# An antibody against a Plasmodium IDEAL domain

This site asked a binder to cover aromatic and aliphatic side chains while satisfying the charged and polar groups among them. The target was an IDEAL domain-containing protein from Plasmodium, possibly just one domain of it, and the binder was an antibody Fv. All structures and binding effects described here were computed, not measured.

Target sequence: MLEINGNEDSSLNEKNTDGRAFFRNARSRLTYEQFNQFLSNIKKLNNHQQKREETLKKAQAIFGEANSDLYEEFKVLISKHS

Starting binder: VH: DVQLQESGPSLVKPSQTLSLTCSVTGDSITSNNWSWIRKFPGNRLEYMGYVYFDGDTYYNPSLKSRISITRDTSKNQYYLDLNSVTTEDTATYYCANGLFEYWGQGTLVTVSA VL: DIVLTQSPATLSVTPGNSVSLSCRASQSVSNSLHWYQQKSHESPRLLIKAASTRASGIPSRFSGSGSGTDFTLSINSVETEDFGMYFCQQLKTELPTFGGGTKLEIK

In silico complex, binder last:
């Protein structure tokens, strides 16, 4: 599961360290709305309300062409945590 | 479902600090971004600021010397502190999530001597 | 800051008639423009997200259009429960902003 919780909740483990760096980068790159939409997308995956393939499809739409490198990073991240 | 509820005093004296609590149920406050909004008499809405899922904050520049938004993850609550209030801070205060899909019912705070 | 200017400030309508409410942004917000209804003594309710998509549970008589800087909320065949305040909101920038509102009232 991808961690979307902040630093305050972490009993850190190695699986979640890559996720934090990614989410911090995504927050700096995306608009306010895009980032909040992305968080909602991840939350559905973590709650088992959405499959991984749909999560990737929605993330690609949210990131758009302008953030395609960020989308590729997300694809790598999500594949490591399957 | 996600529910938000504001609580705090309805009357605050000028120069004091206005302190409000938003209690969240149905979601973890570390899994979303959370906002404070106020509506003045005359129906003008003002976005005050938010706390990110990781604890960072963003404040409306018009308020940033006076505002603090904090949270307590163990209580699943987040807070508004607005310092040095004047009668111009009289408003209905709302809490909401980052995409404004869920709102609290609002609490009227009157600043009066 | 992105300023959202709503017009008219007040709109009087007889139930059954249709109306259009305007929101103009000071700079492009692409489609990151949302519409809210707020009735007396209630919290805001999301009507339209992303300029044109109705939120869940919103009747089909509500529709939104526009992109960039000029946006319209349309209410076809206004019903008595529709009277109240309507706000537009942009979520493009880190400081979300609201329009000044349009009051929809019975004529």
């Amino acid at each position: 599961m991808l961690e979307i919780n902040g630093n305050e909740d972490s009993s850190l483990n190695e699986k979640n360290t890559d996720g934090r760096a990614f989410f911090r980068n995504a927050r700096s790159r995306l608009t306010y709305e895009q980032f909040n939409q992305f968080l909602s997308n991840i939350k559905k995956l973590n709650n088992h309300q959405q499959k991984r393939e749909e999560t990737l499809k929605k993330a690609q739409a949210i990131f758009g062409e302008a953030n395609s490198d960020l989308y590729e990073e997300f694809k790598v991240l999500i594949s490591k945590h399957s | 479902d996600v529910q938000l509820q504001e609580s705090g005093p309805s009357l605050v004296k000028p120069s004091q600090t206005l302190s409000l609590t938003c209690s969240v149920t149905g979601d973890s406050i570390t899994s979303n971004n959370w906002s404070w909004i106020r509506k003045f008499p005359g129906n003008r809405l003002e976005y005050m600021g938010y706390v990110y899922f990781d604890g960072d904050t963003y404040y409306n520049p018009s308020l940033k010397s006076r505002i603090s938004i904090t949270r307590d993850t163990s209580k699943n609550q987040y807070y508004l502190d607005l310092n040095s209030v004047t009668t111009e801070d009289t408003a209905t205060y709302y809490c909401a999530n980052g995409l404004f899909e869920y709102w609290g019912q609002g609490t009227l705070v009157t600043v009066s001597a | 800051d992105i300023v959202l200017t709503q017009s008219p400030a007040t709109l009087s309508v007889t139930p059954g008639n249709s109306v259009s409410l305007s929101c103009r942004a000071s700079q492009s917000v692409s489609n990151s423009l949302h519409w809210y209804q707020q009735k007396s003594h209630e919290s805001p309710r999301l009507l339209i997200k992303a300029a044109s998509t109705r939120a869940s549970g919103i009747p089909s008589r509500f529709s939104g259009s526009g992109s960039g800087t000029d946006f319209t909320l349309s209410i076809n065949s206004v019903e008595t429960e529709d009277f109240g305040m309507y706000f537009c909101q942009q979520l493009k920038t880190e400081l979300p902003t609201f329009g000044g509102g349009t009051k929809l009232e019975i004529k």

H: and L: mark the binder's heavy and light chains, and unprefixed residues belong to the target. Numbering is sequential along each chain. Each mutant was built on the running best and compared with it.

## The loops around Tyr32 and Glu33

H:L99F/L:E94D was predicted to impair binding. In CDR-H3, H:Leu99 had packed against Glu33, Asn36 and Gln37, while L:Glu94 in CDR-L3 only grazed Tyr32. A rigid ring may have fitted leucine's space poorly, but the mutant could not be placed reliably, so its contacts were unknown.

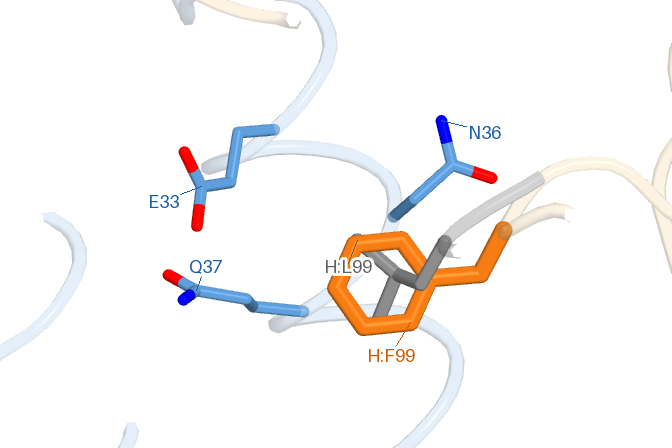
H:L99F beside Glu33, Asn36 and Gln37, with the old side chain gray, the new one orange and target residues blue. These views use one predicted model apiece and draw its polar contacts as dashes; the text goes by what most predictions agree on, which may be fewer bonds.

With H:G98R/L:L91I/L:E94Q, predicted affinity fell sharply. The backbone of H:Gly98 had hydrogen-bonded to Tyr32. L:Leu91 had packed against Tyr32 and Glu33 and shared a backbone hydrogen bond with the latter. No dependable pose emerged, though arginine's bulk or isoleucine's branching could have crowded this patch.

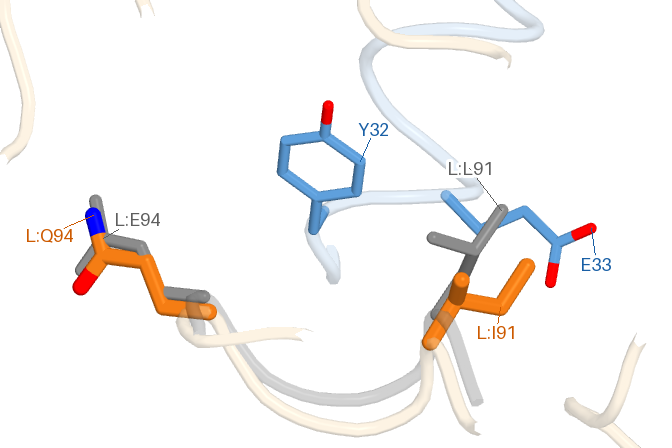
L:L91I/L:E94Q near Tyr32 and Glu33, overlaid on the earlier pose.

Carrying H:Y50F/L:L91F/L:T93Y, the binder was expected to bind far less readily. H:Tyr50 in CDR-H2, like L:Leu91, had rested against Tyr32, which L:Thr93 only brushed. Removing a hydroxyl and adding two rings may have disturbed that enclosure, although the new arrangement remained uncertain.

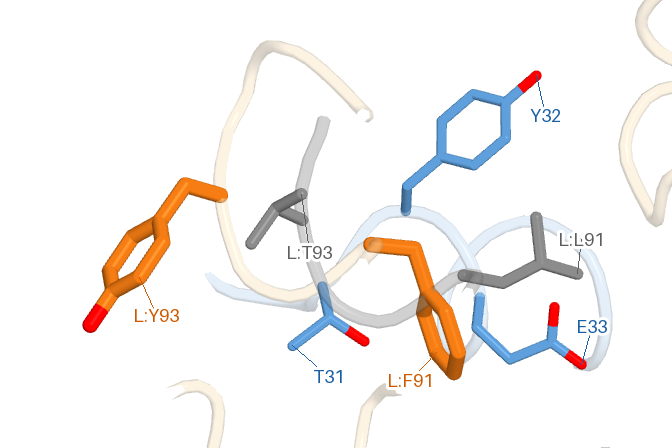
L:L91F/L:T93Y with Thr31, Tyr32 and Glu33.

## Polar contacts of the heavy chain

H:D27T/H:Y52F/H:G55N greatly weakened predicted binding, and gave no trustworthy pose. H:Asp27 in CDR-H1 had formed a salt bridge with Lys43, which neutral threonine could not reproduce. H:Tyr52 had packed against Arg27. H:Gly55 had no steady contact, but glycine's flexibility may have mattered to its loop.

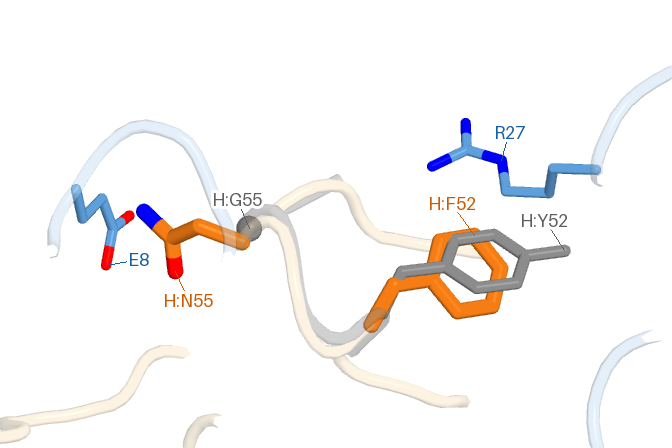
H:Y52F/H:G55N near Glu8 and Arg27, overlaid on the earlier pose.

Under H:N33L/L:L91A, modelled affinity fell. Leucine could not replace the hydrogen bond from H:Asn33 to Asn36, and alanine offered Tyr32 and Glu33 less surface than L:Leu91. Either could have contributed, and the binding geometry was unresolved.

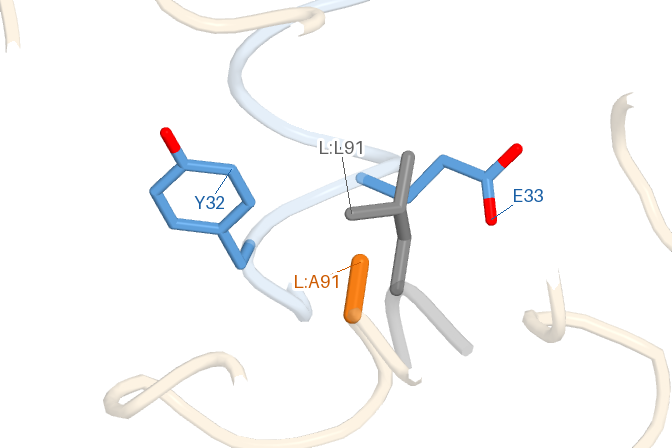
L:L91A beside Tyr32 and Glu33.

With H:D27S/H:F100N, the binder was predicted to engage the target much less readily. The charge facing Lys43 was removed, along with the H:Phe100 ring that had packed against Tyr32. Both losses were plausible causes, but there was no reliable structure to inspect.

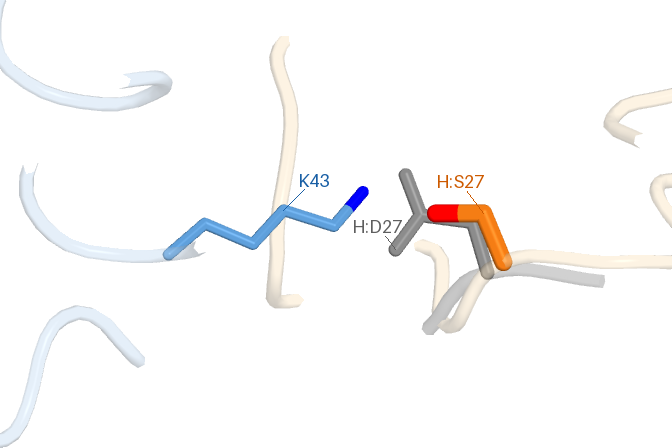
H:D27S near Lys43, overlaid on the earlier pose.

## The light-chain rim and the aromatic contacts

L:S30G/L:N31S/L:K92Y was predicted to improve binding, and became the running best. The two CDR-L1 positions had no steady contact before or after. L:Lys92 had only skimmed Thr31 and Tyr32, whereas L:Tyr92 packed against Thr31 and made a backbone-to-backbone hydrogen bond with Tyr32. The broad ring may have seated CDR-L3 more closely, though its effect was not isolated.

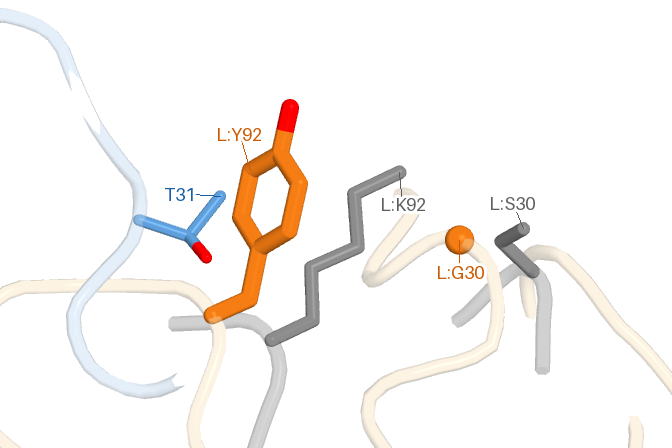
L:K92Y/L:S30G with Thr31.

When H:N33D/H:Y58F/H:F100H was introduced, computed affinity dropped steeply and the pose became uncertain. Aspartate put a charge where H:Asn33 had bonded to Asn36, and could not donate a side-chain hydrogen bond. Histidine offered Tyr32 a smaller, more polar ring than H:Phe100. H:Tyr58 had made no lasting contact.

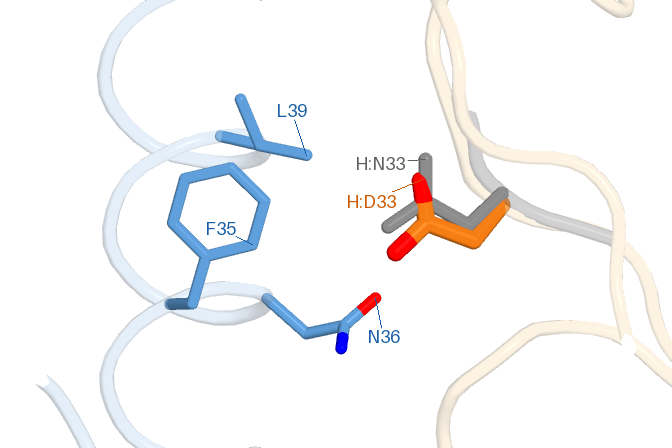
H:N33D near Phe35, Asn36 and Leu39, overlaid on the earlier pose.

Bearing H:Y52F/L:T53E/L:P96V, the binder was expected to bind about as before, and the mutations were not kept. In the running best, H:Tyr52 hydrogen-bonded to Arg27 and packed against Arg27 and Phe35. Phenylalanine preserved the packing, and H:Tyr50 gained a hydrogen bond to Arg27, perhaps replacing the lost one. L:Val96 packed against Tyr32 as proline had, while L:Glu53 in CDR-L2, like threonine, made no steady contact. This suggested that H:Y52F alone had not caused the earlier large loss.

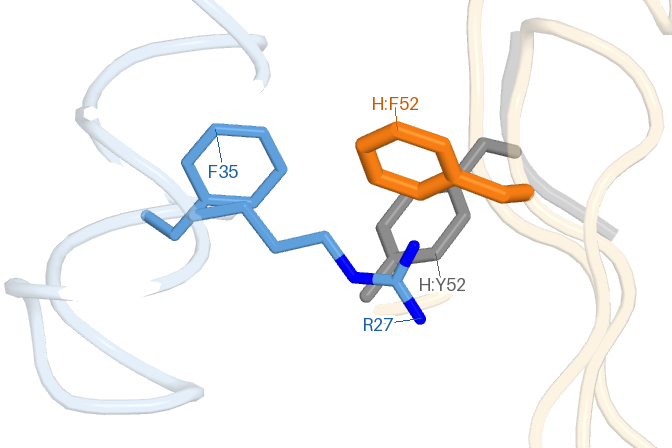
H:Y52F beside Arg27 and Phe35.

H:L99I/H:F100K/L:H34F was predicted to impair binding severely, and left no credible pose. Isoleucine reshaped the H:Leu99 surface facing Glu33, Asn36 and Gln37, and lysine replaced a ring beside Tyr32 with a charged chain. Phenylalanine could not supply the hydrogen bond from L:His34 to Glu33, possibly leaving that carboxylate short of partners.

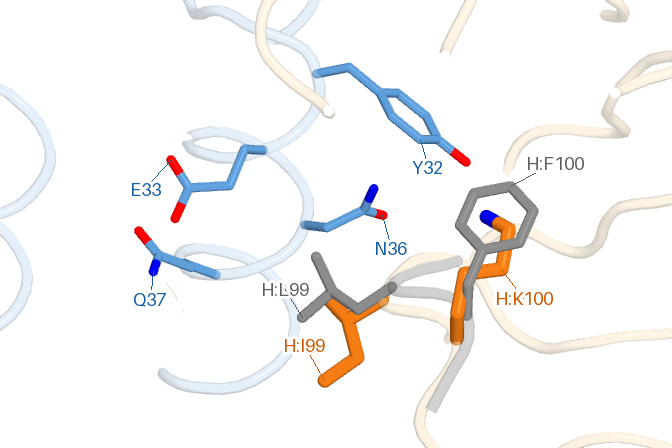
H:L99I/H:F100K with Tyr32, Glu33, Asn36 and Gln37.

With H:Y52H/H:L99M, predicted affinity fell a long way. Histidine offered less hydrophobic surface than H:Tyr52 to Arg27 and Phe35, and methionine was longer and more flexible than H:Leu99. Shape may have mattered at either position, but the new contacts could not be established.

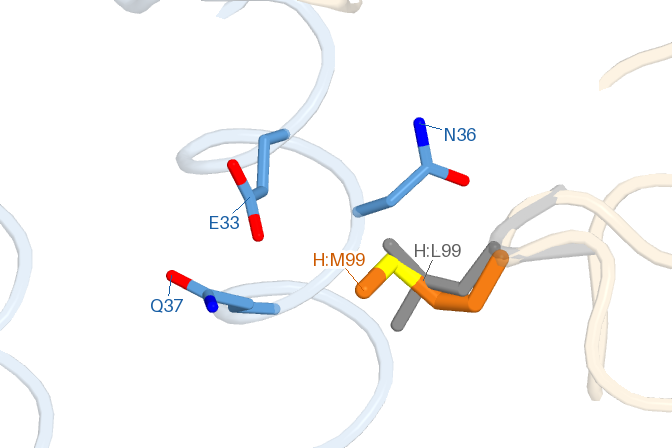
H:L99M near Glu33, Asn36 and Gln37, overlaid on the earlier pose.

## The charged flanks and the hydrophobic patch

Given L:E94K/L:L95S, the binder was predicted to bind more readily, and this mutant became the running best. L:Glu94 had by then formed a salt bridge with Arg27, whereas lysine only grazed Arg27, Ser28 and Tyr32. Meanwhile H:Asp54 recovered the salt bridge to Arg27 that it had made at the start, so the arginine may simply have changed partners. Neither L:Leu95 nor L:Ser95 made steady contact, and the contacts did not fully explain the gain.

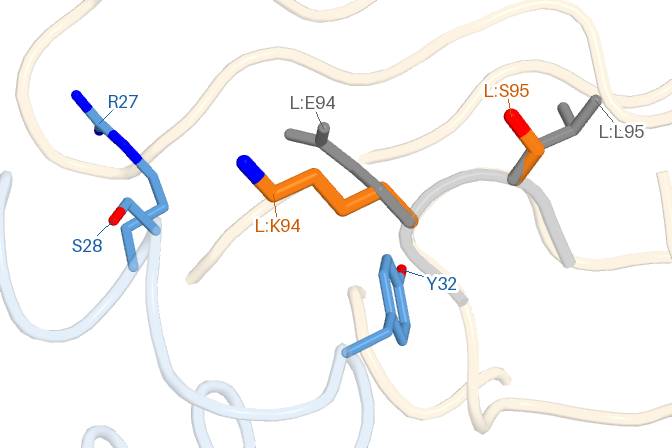
L:E94K/L:L95S near Arg27, Ser28 and Tyr32.

H:D27V/L:L91M cost a great deal of computed affinity. Valine could not pair with Lys43, and methionine altered the shape presented to Tyr32 and Glu33. Both positions had featured in earlier losses, but their roles could not be separated, and the pose was unreliable.

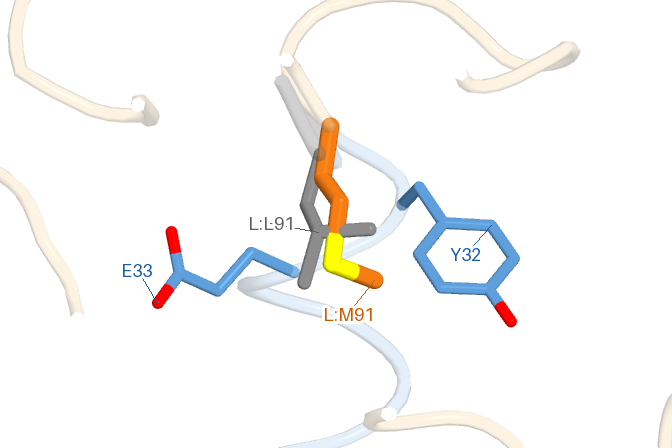
L:L91M near Tyr32 and Glu33, overlaid on the earlier pose.

Through H:N32D/L:T53E, modelled affinity rose, and both mutations entered the running best. H:Asp32 only brushed Asn36, as asparagine had, and L:Glu53 again made no steady contact. Added negative charge might have complemented the target's basic residues from a distance, but direct contacts did not account for the result.

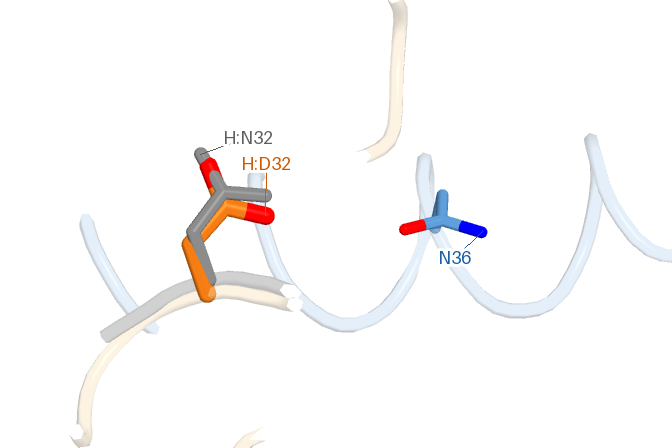
H:N32D beside Asn36.

With H:F53S/L:L91P/L:K94L, the binder was expected to bind less readily. H:Phe53 had packed against Ile4, Phe23, Phe35 and Leu39, whereas serine only skimmed Ile4, Asn5 and Leu39. L:Lys94, which in the running best hydrogen-bonded to the Arg27 backbone and packed against Ser28, gave way to a leucine that just grazed Tyr32. L:Pro91 kept leucine's packing and backbone hydrogen bond, so the other two mutations seemed likelier causes.

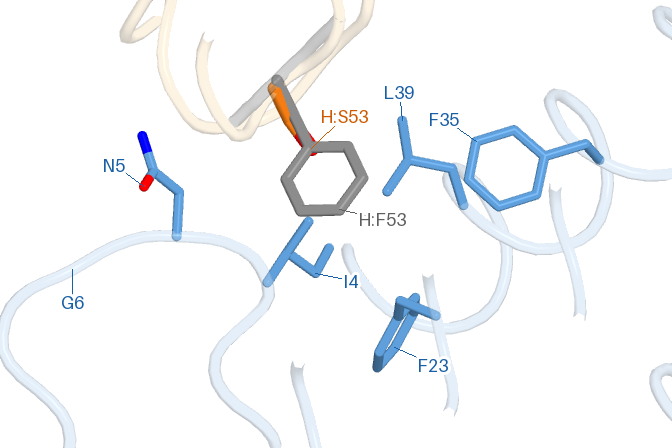
H:F53S with Ile4, Asn5, Gly6, Phe23, Phe35 and Leu39.

## The whole interface

The best design combined H:N32D with L:S30G/L:N31S/L:T53E/L:K92Y/L:E94K/L:L95S. It was predicted to bind far better than the starting antibody, with moderate confidence in its interface.

Final binder: VH: DVQLQESGPSLVKPSQTLSLTCSVTGDSITSDNWSWIRKFPGNRLEYMGYVYFDGDTYYNPSLKSRISITRDTSKNQYYLDLNSVTTEDTATYYCANGLFEYWGQGTLVTVSA VL: DIVLTQSPATLSVTPGNSVSLSCRASQSVGSSLHWYQQKSHESPRLLIKAASERASGIPSRFSGSGSGTDFTLSINSVETEDFGMYFCQQLYTKSPTFGGGTKLEIK

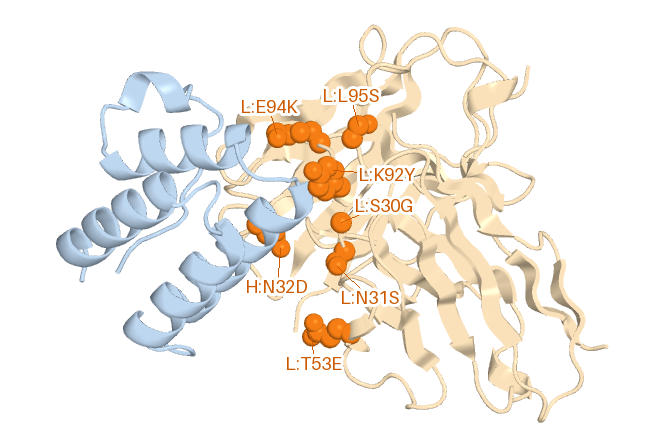
The final complex, with the target pale blue, the binder pale orange and side chains differing from the start as orange spheres.

No mutation was tested alone, so preferences at single positions remained inferences. The predictions favored enclosing Tyr32 with H:Tyr50, H:Phe100, L:Leu91 and L:Pro96, beside a small H:Gly98, and covering the hydrophobic patch around Phe23 and Phe35 with the large ring of H:Phe53. They also favored leucine at H:99 against Asn36 and Gln37.

Among polar contacts, they favored acids at H:27 for Lys43 and at H:54 and H:56 for Arg27. Neutral hydrogen-bonding groups suited the rest, with H:Asn33 meeting Asn36, and L:Ser32 and L:His34 meeting Glu33.

Predicted gains came at the rim, in mutants that included tyrosine at L:92 and lysine at L:94, and phenylalanine at H:52 and valine at L:96 appeared tolerated. The predictions disfavored combinations that removed the charge at H:27, reshaped H:Leu99 or L:Leu91, made H:Phe53 or H:Phe100 polar, or took hydrogen-bond partners from Glu33 and Asn36.